The target was the probable transcription termination protein NusA from Halococcus morrhuae: MRVTLSDTALRHIALFEDVTGASAVDCLVDDDRVCFLVATGEMSDAIGPDGTTVEQVEERLDKRVSLVENADTAELFVANALAPAVVHNVTISENASTVAYAEVDRADTGVAIGRDGETIETARRLAERQFDIDDIELA

The starting binder was an antibody Fv: VH: EVQLVQSGAEVKKPGSSVKVSCKASGYTFSRYNIGWVRQAPGQGLEWMGYIHPSLGRTYYAQKFQGRVTITADESTTTAYMELSGLTSDDTAVYYCAREYYGSGFDYWGQGTTVTVSS VL: EIVLTQSPDFQSVTPKEKVTITCRASQEIGSHLHWYQQKPDQPPKLLIKWADKSISGVPSRFSGSGSGTDFTLTINGLEAEDAGTYYCQQSYEAPYTFGPGTKVDIK

The predicted pose of the binder on its target:
């Protein structure tokens, strides 16, 4: 996977890696928040005991931070991006566009969308960048 | 061991250009930015710009925009800074320095003195 | 662009005493602040990165603190070899900028 990182994203990743000891493979930067795509298996290092390590990153960046665990397949990636919502299955449809259909537990639809749609929009942005997925639909 | 070795001192006339080289060794050249910082006699440090060697992507301080060109050659692991339209205000020691994306400049060249006089 | 100021401009300090140098940024920069030492006729040397992170090979008497707009470099037990000029530098956004420097002499 190859994505282009802005200078700002590269600086945020450098700080993230120095603070957490975990690696980030992508970084979405907004005015008030940053999302790191964390290397597979390194979420515990990134979060730290009781979330204290990711809180340090938030303090140092002066922005809210969210984390998504990277995955080798599009299906697992989409499920990870919608965590902590329970995702039962993801189906990729390739017609005129590529759409991921995520079967989210009925009780977790609100969690998958997130406040003001932040979770689903972050998931869509990462899925597009990493897997060329054009959209994510909750089923 | 990480080393940055710069070209030798230069004396230039107003209106001319100078090109300073910075030869890097002891590390993977493409993984680090090369920044350029100058220091006029008795003055503080002034950041000029940087380059991502593998991407060729540059950023220049506004003061130098239009006069400075920073380049890098991966095959020789050498970075260059060219400053045009020189005036006596450009008399300074010019440093190259390595950084990992804003983590601070951890290794510096020895400096290149550029004197601009008529 | 982000302006950094330093205080004091100069201090003369007795060996073994504590040195405190402050740097203030014109806007919030989180922890994107680094400290350098420069001795006469030498290039700068990185002492502290990300406001408070130590650098291998730098004596433990050097420490940094702060975030946001106010930062401090502390030399806890000044030694003769520490005489020089100290600069802060921000990397929150390009163009990067340096503080004006604080000169430290041995009394």
């Amino acid at each position: 996977m190859r994505v282009t990182l802005s200078d700002t994203a590269l600086r945020h990743i450098a700080l993230f890696e120095d603070v957490t000891g975990a690696s980030a493979v992508d970084c979405l930067v907004d005015d008030d928040r940053v999302c790191f795509l964390v290397a597979t298996g390194e979420m515990s290092d990134a979060i730290g005991p009781d979330g204290t390590t990711v809180e340090q990153v938030e303090e140092r960046l002066d922005k809210r931070v969210s984390l998504v665990e990277n995955a080798d397949t599009a299906e697992l990636f989409v499920a990870n991006a919608l965590a902590p919502a329970v995702v039962h299955n993801v189906t990729i449809s390739e017609n005129a566009s590529t759409v991921a259909y995520a079967e989210v537990d009925r009780a977790d639809t609100g969690v998958a969308i997130g406040r003001d749609g932040e979770t689903i929009e972050t998931a869509r942005r990462l899925a597009e960048r990493q897997f060329d997925i054009d959209d994510i639909e909750l089923a | 061991e990480v080393q940055l070795v710069q070209s030798g001192a230069e004396v230039k006339k107003p209106g001319s250009s100078v090109k300073v080289s910075c030869k890097a060794s002891g590390y993977t050249f493409s993984r680090y930015n090369i920044g350029w910082v100058r220091q006029a006699p008795g003055q503080g440090l002034e950041w000029m710009g940087y380059i991502h060697p593998s991407l060729g992507r540059t950023y220049y301080a506004q003061k130098f925009q239009g006069r400075v060109t920073i380049t890098a050659d991966e095959s020789t692991t050498t970075a260059y800074m060219e400053l045009s339209g020189l005036t006596s205000d450009d008399t300074a020691v010019y440093y190259c320095a390595r950084e990992y994306y804003g983590s601070g400049f951890d290794y510096w060249g020895q400096g290149t003195t550029v004197t601009v006089s008529s | 662009e982000i302006v950094l100021t330093q205080s004091p401009d100069f201090q003369s300090v007795t060996p073994k005493e504590k040195v405190t140098i402050t740097c203030r940024a014109s806007q919030e920069i989180g922890s994107h602040l680094h400290w350098y030492q420069q001795k006469p006729d030498q290039p700068p040397k990185l002492l502290i990165k990300w406001a408070d992170k130590s650098i291998s090979g730098v004596p433990s008497r050097f420490s940094g603190s702060g975030s946001g707009t106010d930062f401090t470099l502390t030399i806890n037990g000044l030694e003769a070899e520490d005489a020089g000029t100290y600069y802060c530098q921000q990397s929150y956004e390009a163009p990067y900028t340096f503080g004006p420097g604080t000169k430290v002499d041995i009394k």

The site lay mainly on two helical stretches of NusA and their neighboring loops. One ran from Asp7 to Val19 and set the nonpolar Leu10, Ala14 and Leu15 among the polar Asp7, Arg11, His12 and Asp18. The other supplied Arg60 and Leu61, with Asp62 in the loop just beyond. Binder residues are labeled VH or VL and numbered sequentially along each chain, and residues without a chain label belong to NusA. All structures and binding effects were computed rather than measured. Each mutant was compared with the baseline, the best design up to that point.

The first mutant carried VL Ser91→Phe in CDR-L3. The starting Fv could not be placed reliably on NusA, so the serine had no assignable contacts. The swap was predicted to diminish binding and was dropped. The mutant's placement was also uncertain, leaving no contacts to explain the result.

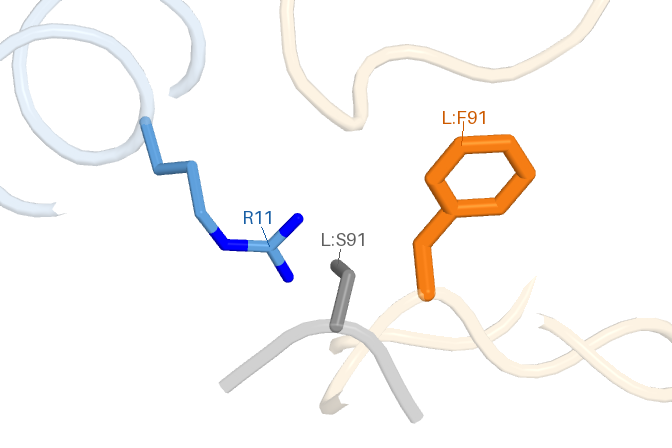
VL Ser91→Phe is shown with NusA Arg11, with the old side chain in gray, the new one in orange and the target in blue. Throughout, dashed lines are the polar contacts of just the one model drawn; the discussion ignores those that don't recur across predictions.

The next swap, VL Glu28→Arg, reversed a charge in CDR-L1, where the glutamate likewise had no known partner. It was predicted to boost binding greatly, and the mutant became the baseline. The Fv now took up a well-defined position, with VL Arg28 forming a salt bridge to Asp62. A glutamate there would probably have repelled that aspartate, so the gain may have come from removing a repulsion as well as adding an attraction.

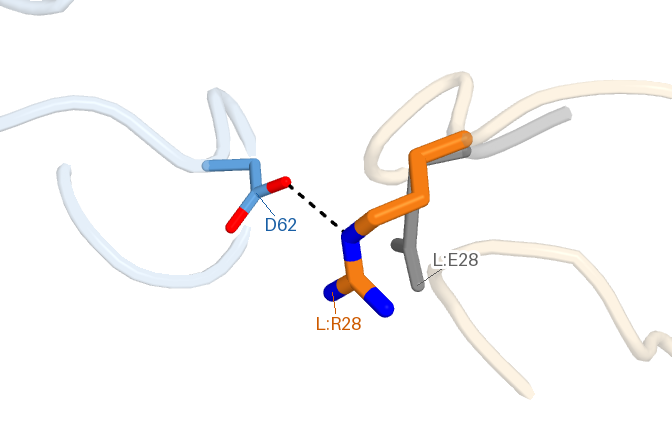
VL Glu28→Arg is shown with NusA Asp62.

In CDR-H3, VH Tyr100→Met replaced a ring that rested against Ala14. The prediction was that this harmed binding, so the tyrosine stayed. Methionine only grazed Ala14, suggesting that a flexible chain covered this small patch less well than a broad ring. Elsewhere, VL His32 shifted from Leu61 to Leu15, the VL Tyr92 backbone gained a hydrogen bond to Arg11, and VL Lys53 lost contact with Val19.

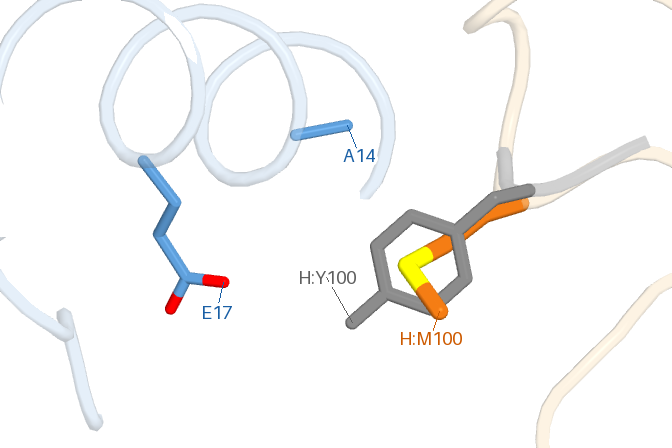
VH Tyr100→Met is shown with NusA Ala14 and Glu17.

VL Tyr96→Trp enlarged a CDR-L3 aromatic residue that lay against Arg11. Predicted binding was sharply diminished, and the swap was discarded. The complex no longer had a dependable arrangement. The bulkier indole may not have fitted beside Arg11, although no contacts were available to confirm this.

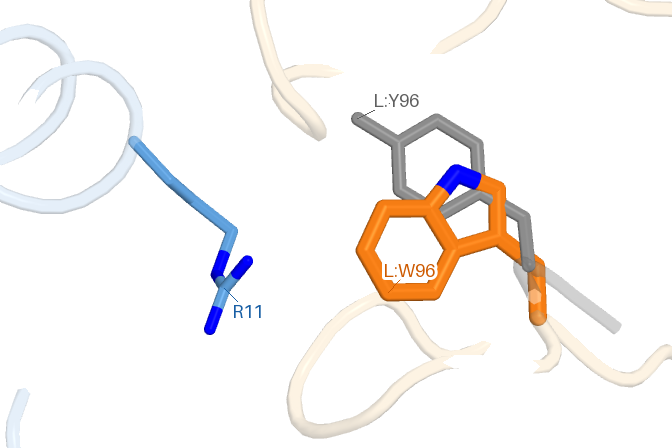
VL Tyr96→Trp is shown with NusA Arg11.

VH Tyr59→Gln altered a CDR-H2 residue that had no consistent contact with NusA. This swap was predicted to be slightly helpful and joined VL Arg28 in the baseline. The glutamine formed a hydrogen bond to Asp7. Its flexible side chain probably brought an amide donor to a carboxylate that the rigid tyrosine had been poorly placed to meet.

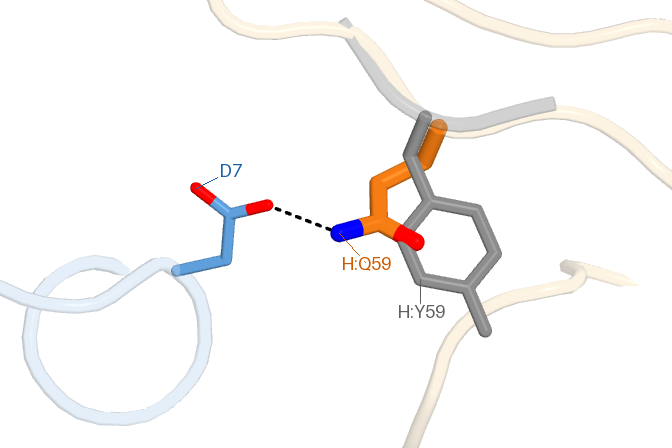
VH Tyr59→Gln is shown with NusA Asp7.

The next mutant combined VL Ser91→Trp and VL Ala94→Asn in CDR-L3. The serine had hydrogen-bonded to Arg11 through its backbone, while the alanine only brushed that residue. Together the swaps were predicted to be very harmful, and neither was kept. No reliable binding geometry remained. The earlier phenylalanine result suggested that VL position 91 had little room for a large ring, but the effects of these two swaps could not be separated.

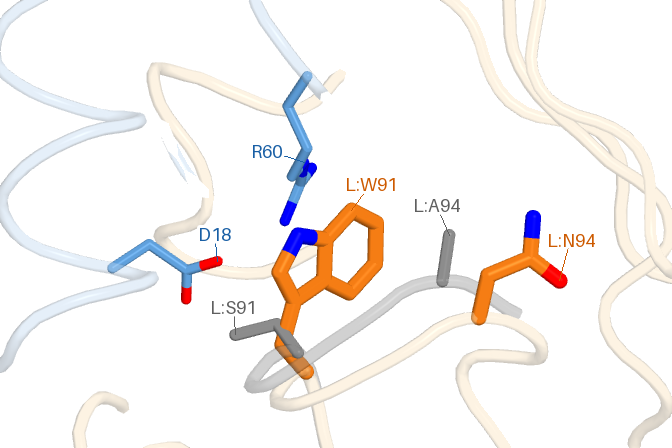
VL Ser91→Trp and VL Ala94→Asn are shown with NusA Asp18 and Arg60, with the old binder superimposed on the new pose.

Another pair, VH Gly102→Glu in CDR-H3 and VL Ala94→Thr, changed two residues that each made glancing contact with Arg11. This mutant was predicted to diminish binding greatly, and the baseline stood. An acid near an arginine might seem attractive, yet the Fv lost its defined position. Replacing glycine may have crowded the interface or restricted the loop's shape, though this mutant alone could not show which swap was responsible.

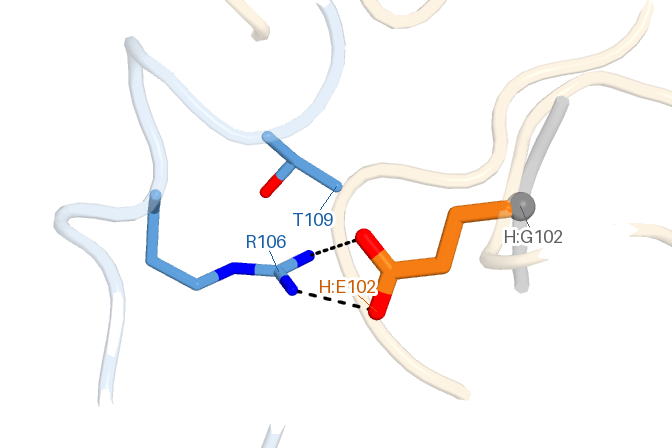
VH Gly102→Glu is shown with NusA Arg106 and Thr109, with the old binder superimposed on the new pose.

VH Arg57→Thr was then paired with VH Tyr100→Ile. The CDR-H2 arginine had formed a salt bridge with Asp7, hydrogen-bonded to the Leu5 backbone and leaned on Ser6, while the tyrosine covered Ala14. The combination was predicted to be severely harmful and was set aside. The model gave no trustworthy placement from which to read new contacts. Both replacements were shorter and branched near the backbone, so they plausibly fell short of their partners.

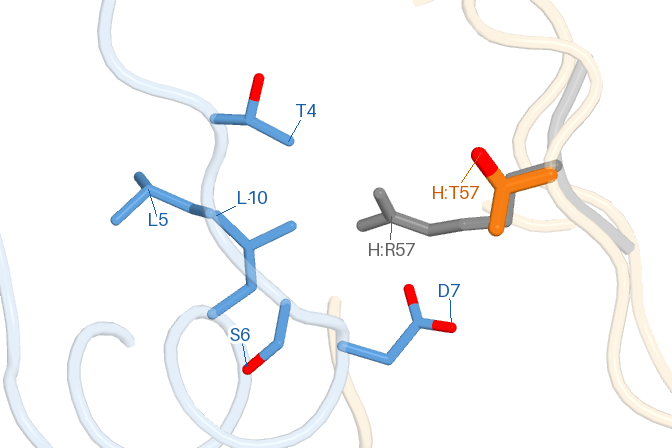
VH Arg57→Thr is shown with NusA Thr4, Leu5, Ser6, Asp7 and Leu10.

The following mutant combined VL Trp50→Tyr in CDR-L2 with VL Ala94→Thr. The tryptophan had lain across Ala14, Leu15 and Asp18, with hydrogen bonds to Asp18 and, through its own backbone, to Arg60. The alanine had only skimmed Arg11. The pair was predicted to boost binding, and both swaps entered the baseline.

VL Tyr50 kept the packing against Leu15 and Asp18 and the bond to Arg60, and it added a hydrogen bond to the Leu15 backbone. Nearby, VL Lys53 gained a salt bridge to Asp18 and VL His32 settled against Leu15. VL Thr94 still scarcely reached Arg11. The smaller ring may have let its neighbors sit closer to the helix, but neither swap was tested alone. The tolerance of threonine here also cast suspicion on VH Glu102 in the earlier pair.

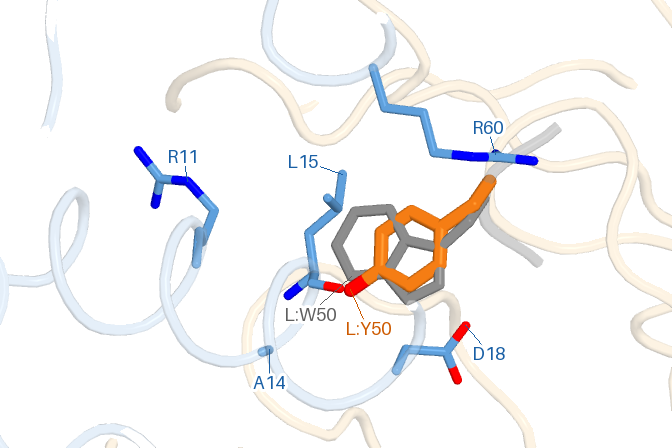
VL Trp50→Tyr is shown with NusA Arg11, Ala14, Leu15, Asp18 and Arg60.

VH Arg57→His replaced the arginine that linked Asp7 and the Leu5 backbone. Binding was predicted to diminish, so arginine was retained. Histidine made a hydrogen bond to Asp7 but lost both the salt bridge and the bond to Leu5. New packing of VL His32 against Leu61 and VL Lys53 against Arg60 apparently did not compensate. The position seemed to need arginine's reach and charge, which also fitted the threonine result.

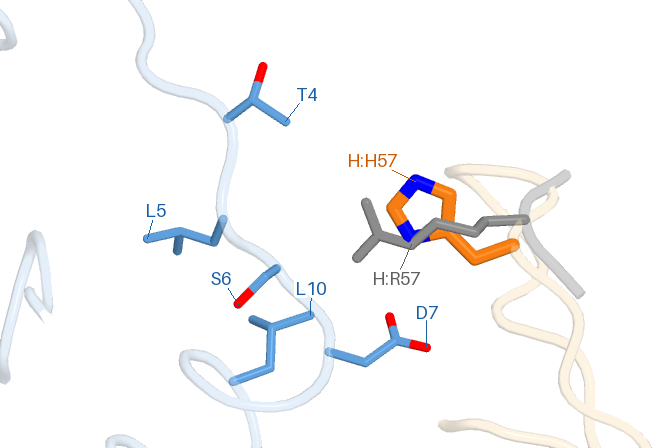
VH Arg57→His is shown with NusA Thr4, Leu5, Ser6, Asp7 and Leu10.

Two histidines were exchanged together in VH His52→Ile and VL His32→Tyr. The first, in CDR-H2, had been at the edge of contact with Leu10, and the second, in CDR-L1, had rested on Leu15. The swaps were predicted to be helpful, and both were carried forward.

VH Ile52 made only faint contact with Asp7 and Leu10. VL Tyr32, however, nestled among Arg11, His12, Leu15 and Leu61 and hydrogen-bonded to His12 and the Arg11 backbone. The VL Tyr92 backbone also gained a bond to Arg11. A ring spanning both helices offered a plausible explanation, although the isoleucine's share remained unknown.

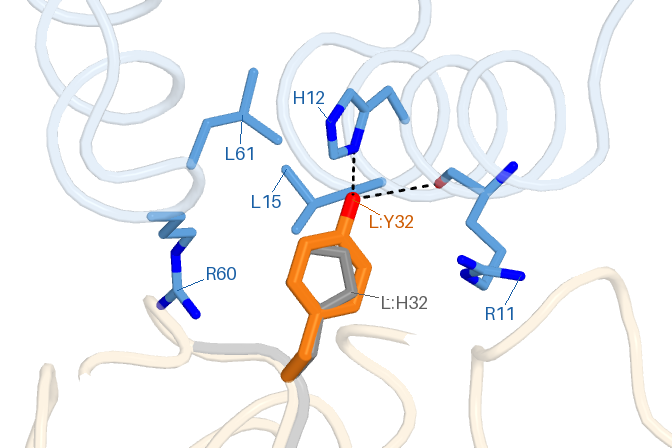
VL His32→Tyr is shown with NusA Arg11, His12, Leu15, Arg60 and Leu61.

VL Thr94→Glu put an acid where threonine had lightly touched Arg11. The swap was predicted to be harmless but no better, and threonine stayed. The glutamate formed a salt bridge with Arg11, but it also approached the like-charged Asp7, and VH Tyr50 lost its hydrogen bond to Arg11. The gain and the costs probably canceled.

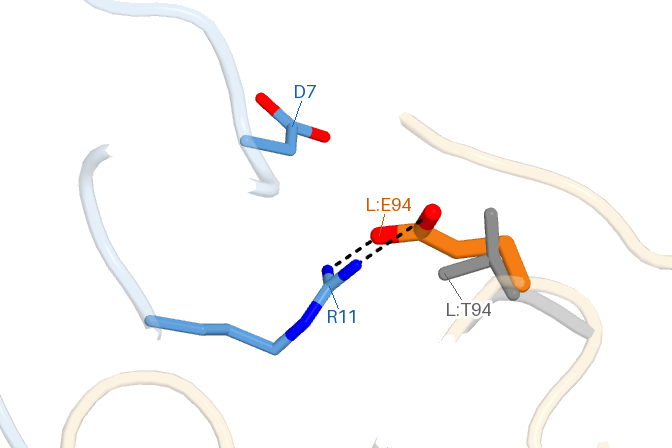
VL Thr94→Glu is shown with NusA Asp7 and Arg11.

VL Arg28→His exchanged the salt-bridge partner of Asp62. Predicted binding was essentially unchanged, and the baseline kept arginine. Histidine reached the same aspartate with a hydrogen bond. A full positive charge therefore seemed unnecessary, supporting the idea that much of the earlier gain came from replacing glutamate with a compatible polar group.

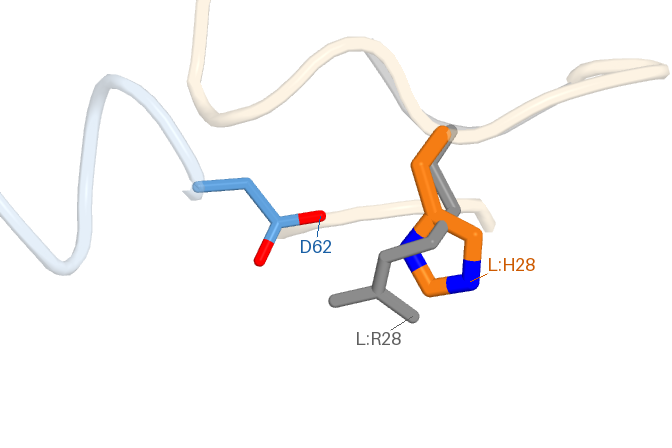
VL Arg28→His is shown with NusA Asp62.

VL Tyr32→Thr shortened the side chain that had hydrogen-bonded to Arg11 and His12 and lain against Leu15 and Leu61. It was predicted to be slightly harmful and was not adopted. Threonine made only marginal contact with Leu15 and Arg60, and both VH Tyr50 and the VL Tyr92 backbone lost their bonds to Arg11. Poorer filling of the space between the helices probably caused the decline, but the contacts did not explain why it was so small.

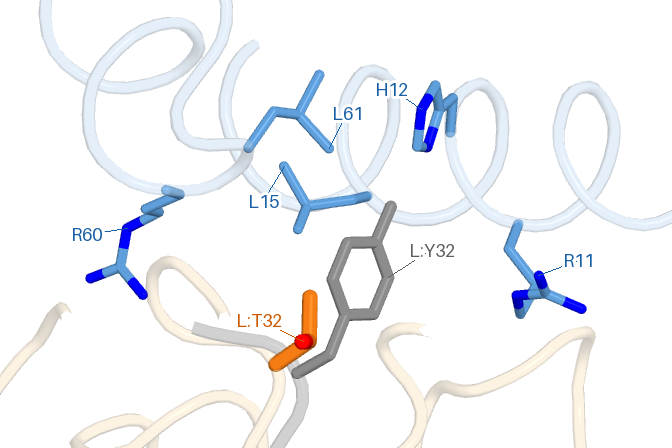
VL Tyr32→Thr is shown with NusA Arg11, His12, Leu15, Arg60 and Leu61.

The best design carried VH His52→Ile and Tyr59→Gln together with VL Glu28→Arg, His32→Tyr, Trp50→Tyr and Ala94→Thr. Its interface was modeled with confidence, and it was predicted to bind far better than the starting Fv. Its sequence was: VH: EVQLVQSGAEVKKPGSSVKVSCKASGYTFSRYNIGWVRQAPGQGLEWMGYIIPSLGRTQYAQKFQGRVTITADESTTTAYMELSGLTSDDTAVYYCAREYYGSGFDYWGQGTTVTVSS VL: EIVLTQSPDFQSVTPKEKVTITCRASQRIGSYLHWYQQKPDQPPKLLIKYADKSISGVPSRFSGSGSGTDFTLTINGLEAEDAGTYYCQQSYETPYTFGPGTKVDIK

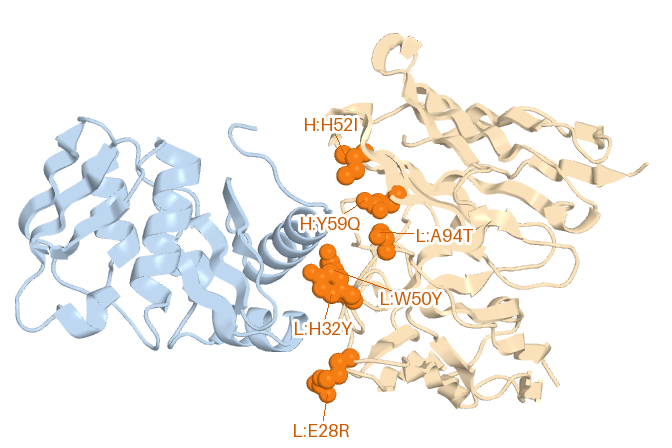
The whole complex is shown with NusA in pale blue, the Fv in pale orange and the side chains that differ from the start as orange spheres.

Overall, the predictions favored a binder that met NusA's acidic residues with positive charges or hydrogen-bond donors. Asp7 was served by a long, basic arginine at VH 57, supported by VH Gln59 and VH Tyr50. Asp18 paired with VL Lys49 and VL Lys53, and Asp62 accepted either arginine or histidine at VL 28. The basic Arg60 was held by VL Asp52 and VL Ser31, though neither was varied.

Along the helices, the predictions favored tyrosines: VH 100 over Ala14, VL 96 against Arg11, VL 50 on Leu15 and Asp18 and, by a small margin, VL 32 between the helices. The unvaried VH Tyr101 covered Leu10 and Arg11, while VL 94 tolerated threonine or glutamate. The predictions argued against an acid facing Asp62, a shorter residue at VH 57, loss of the ring at VH 100, and added bulk around Arg11 at VL 91, VL 96 and probably VH 102.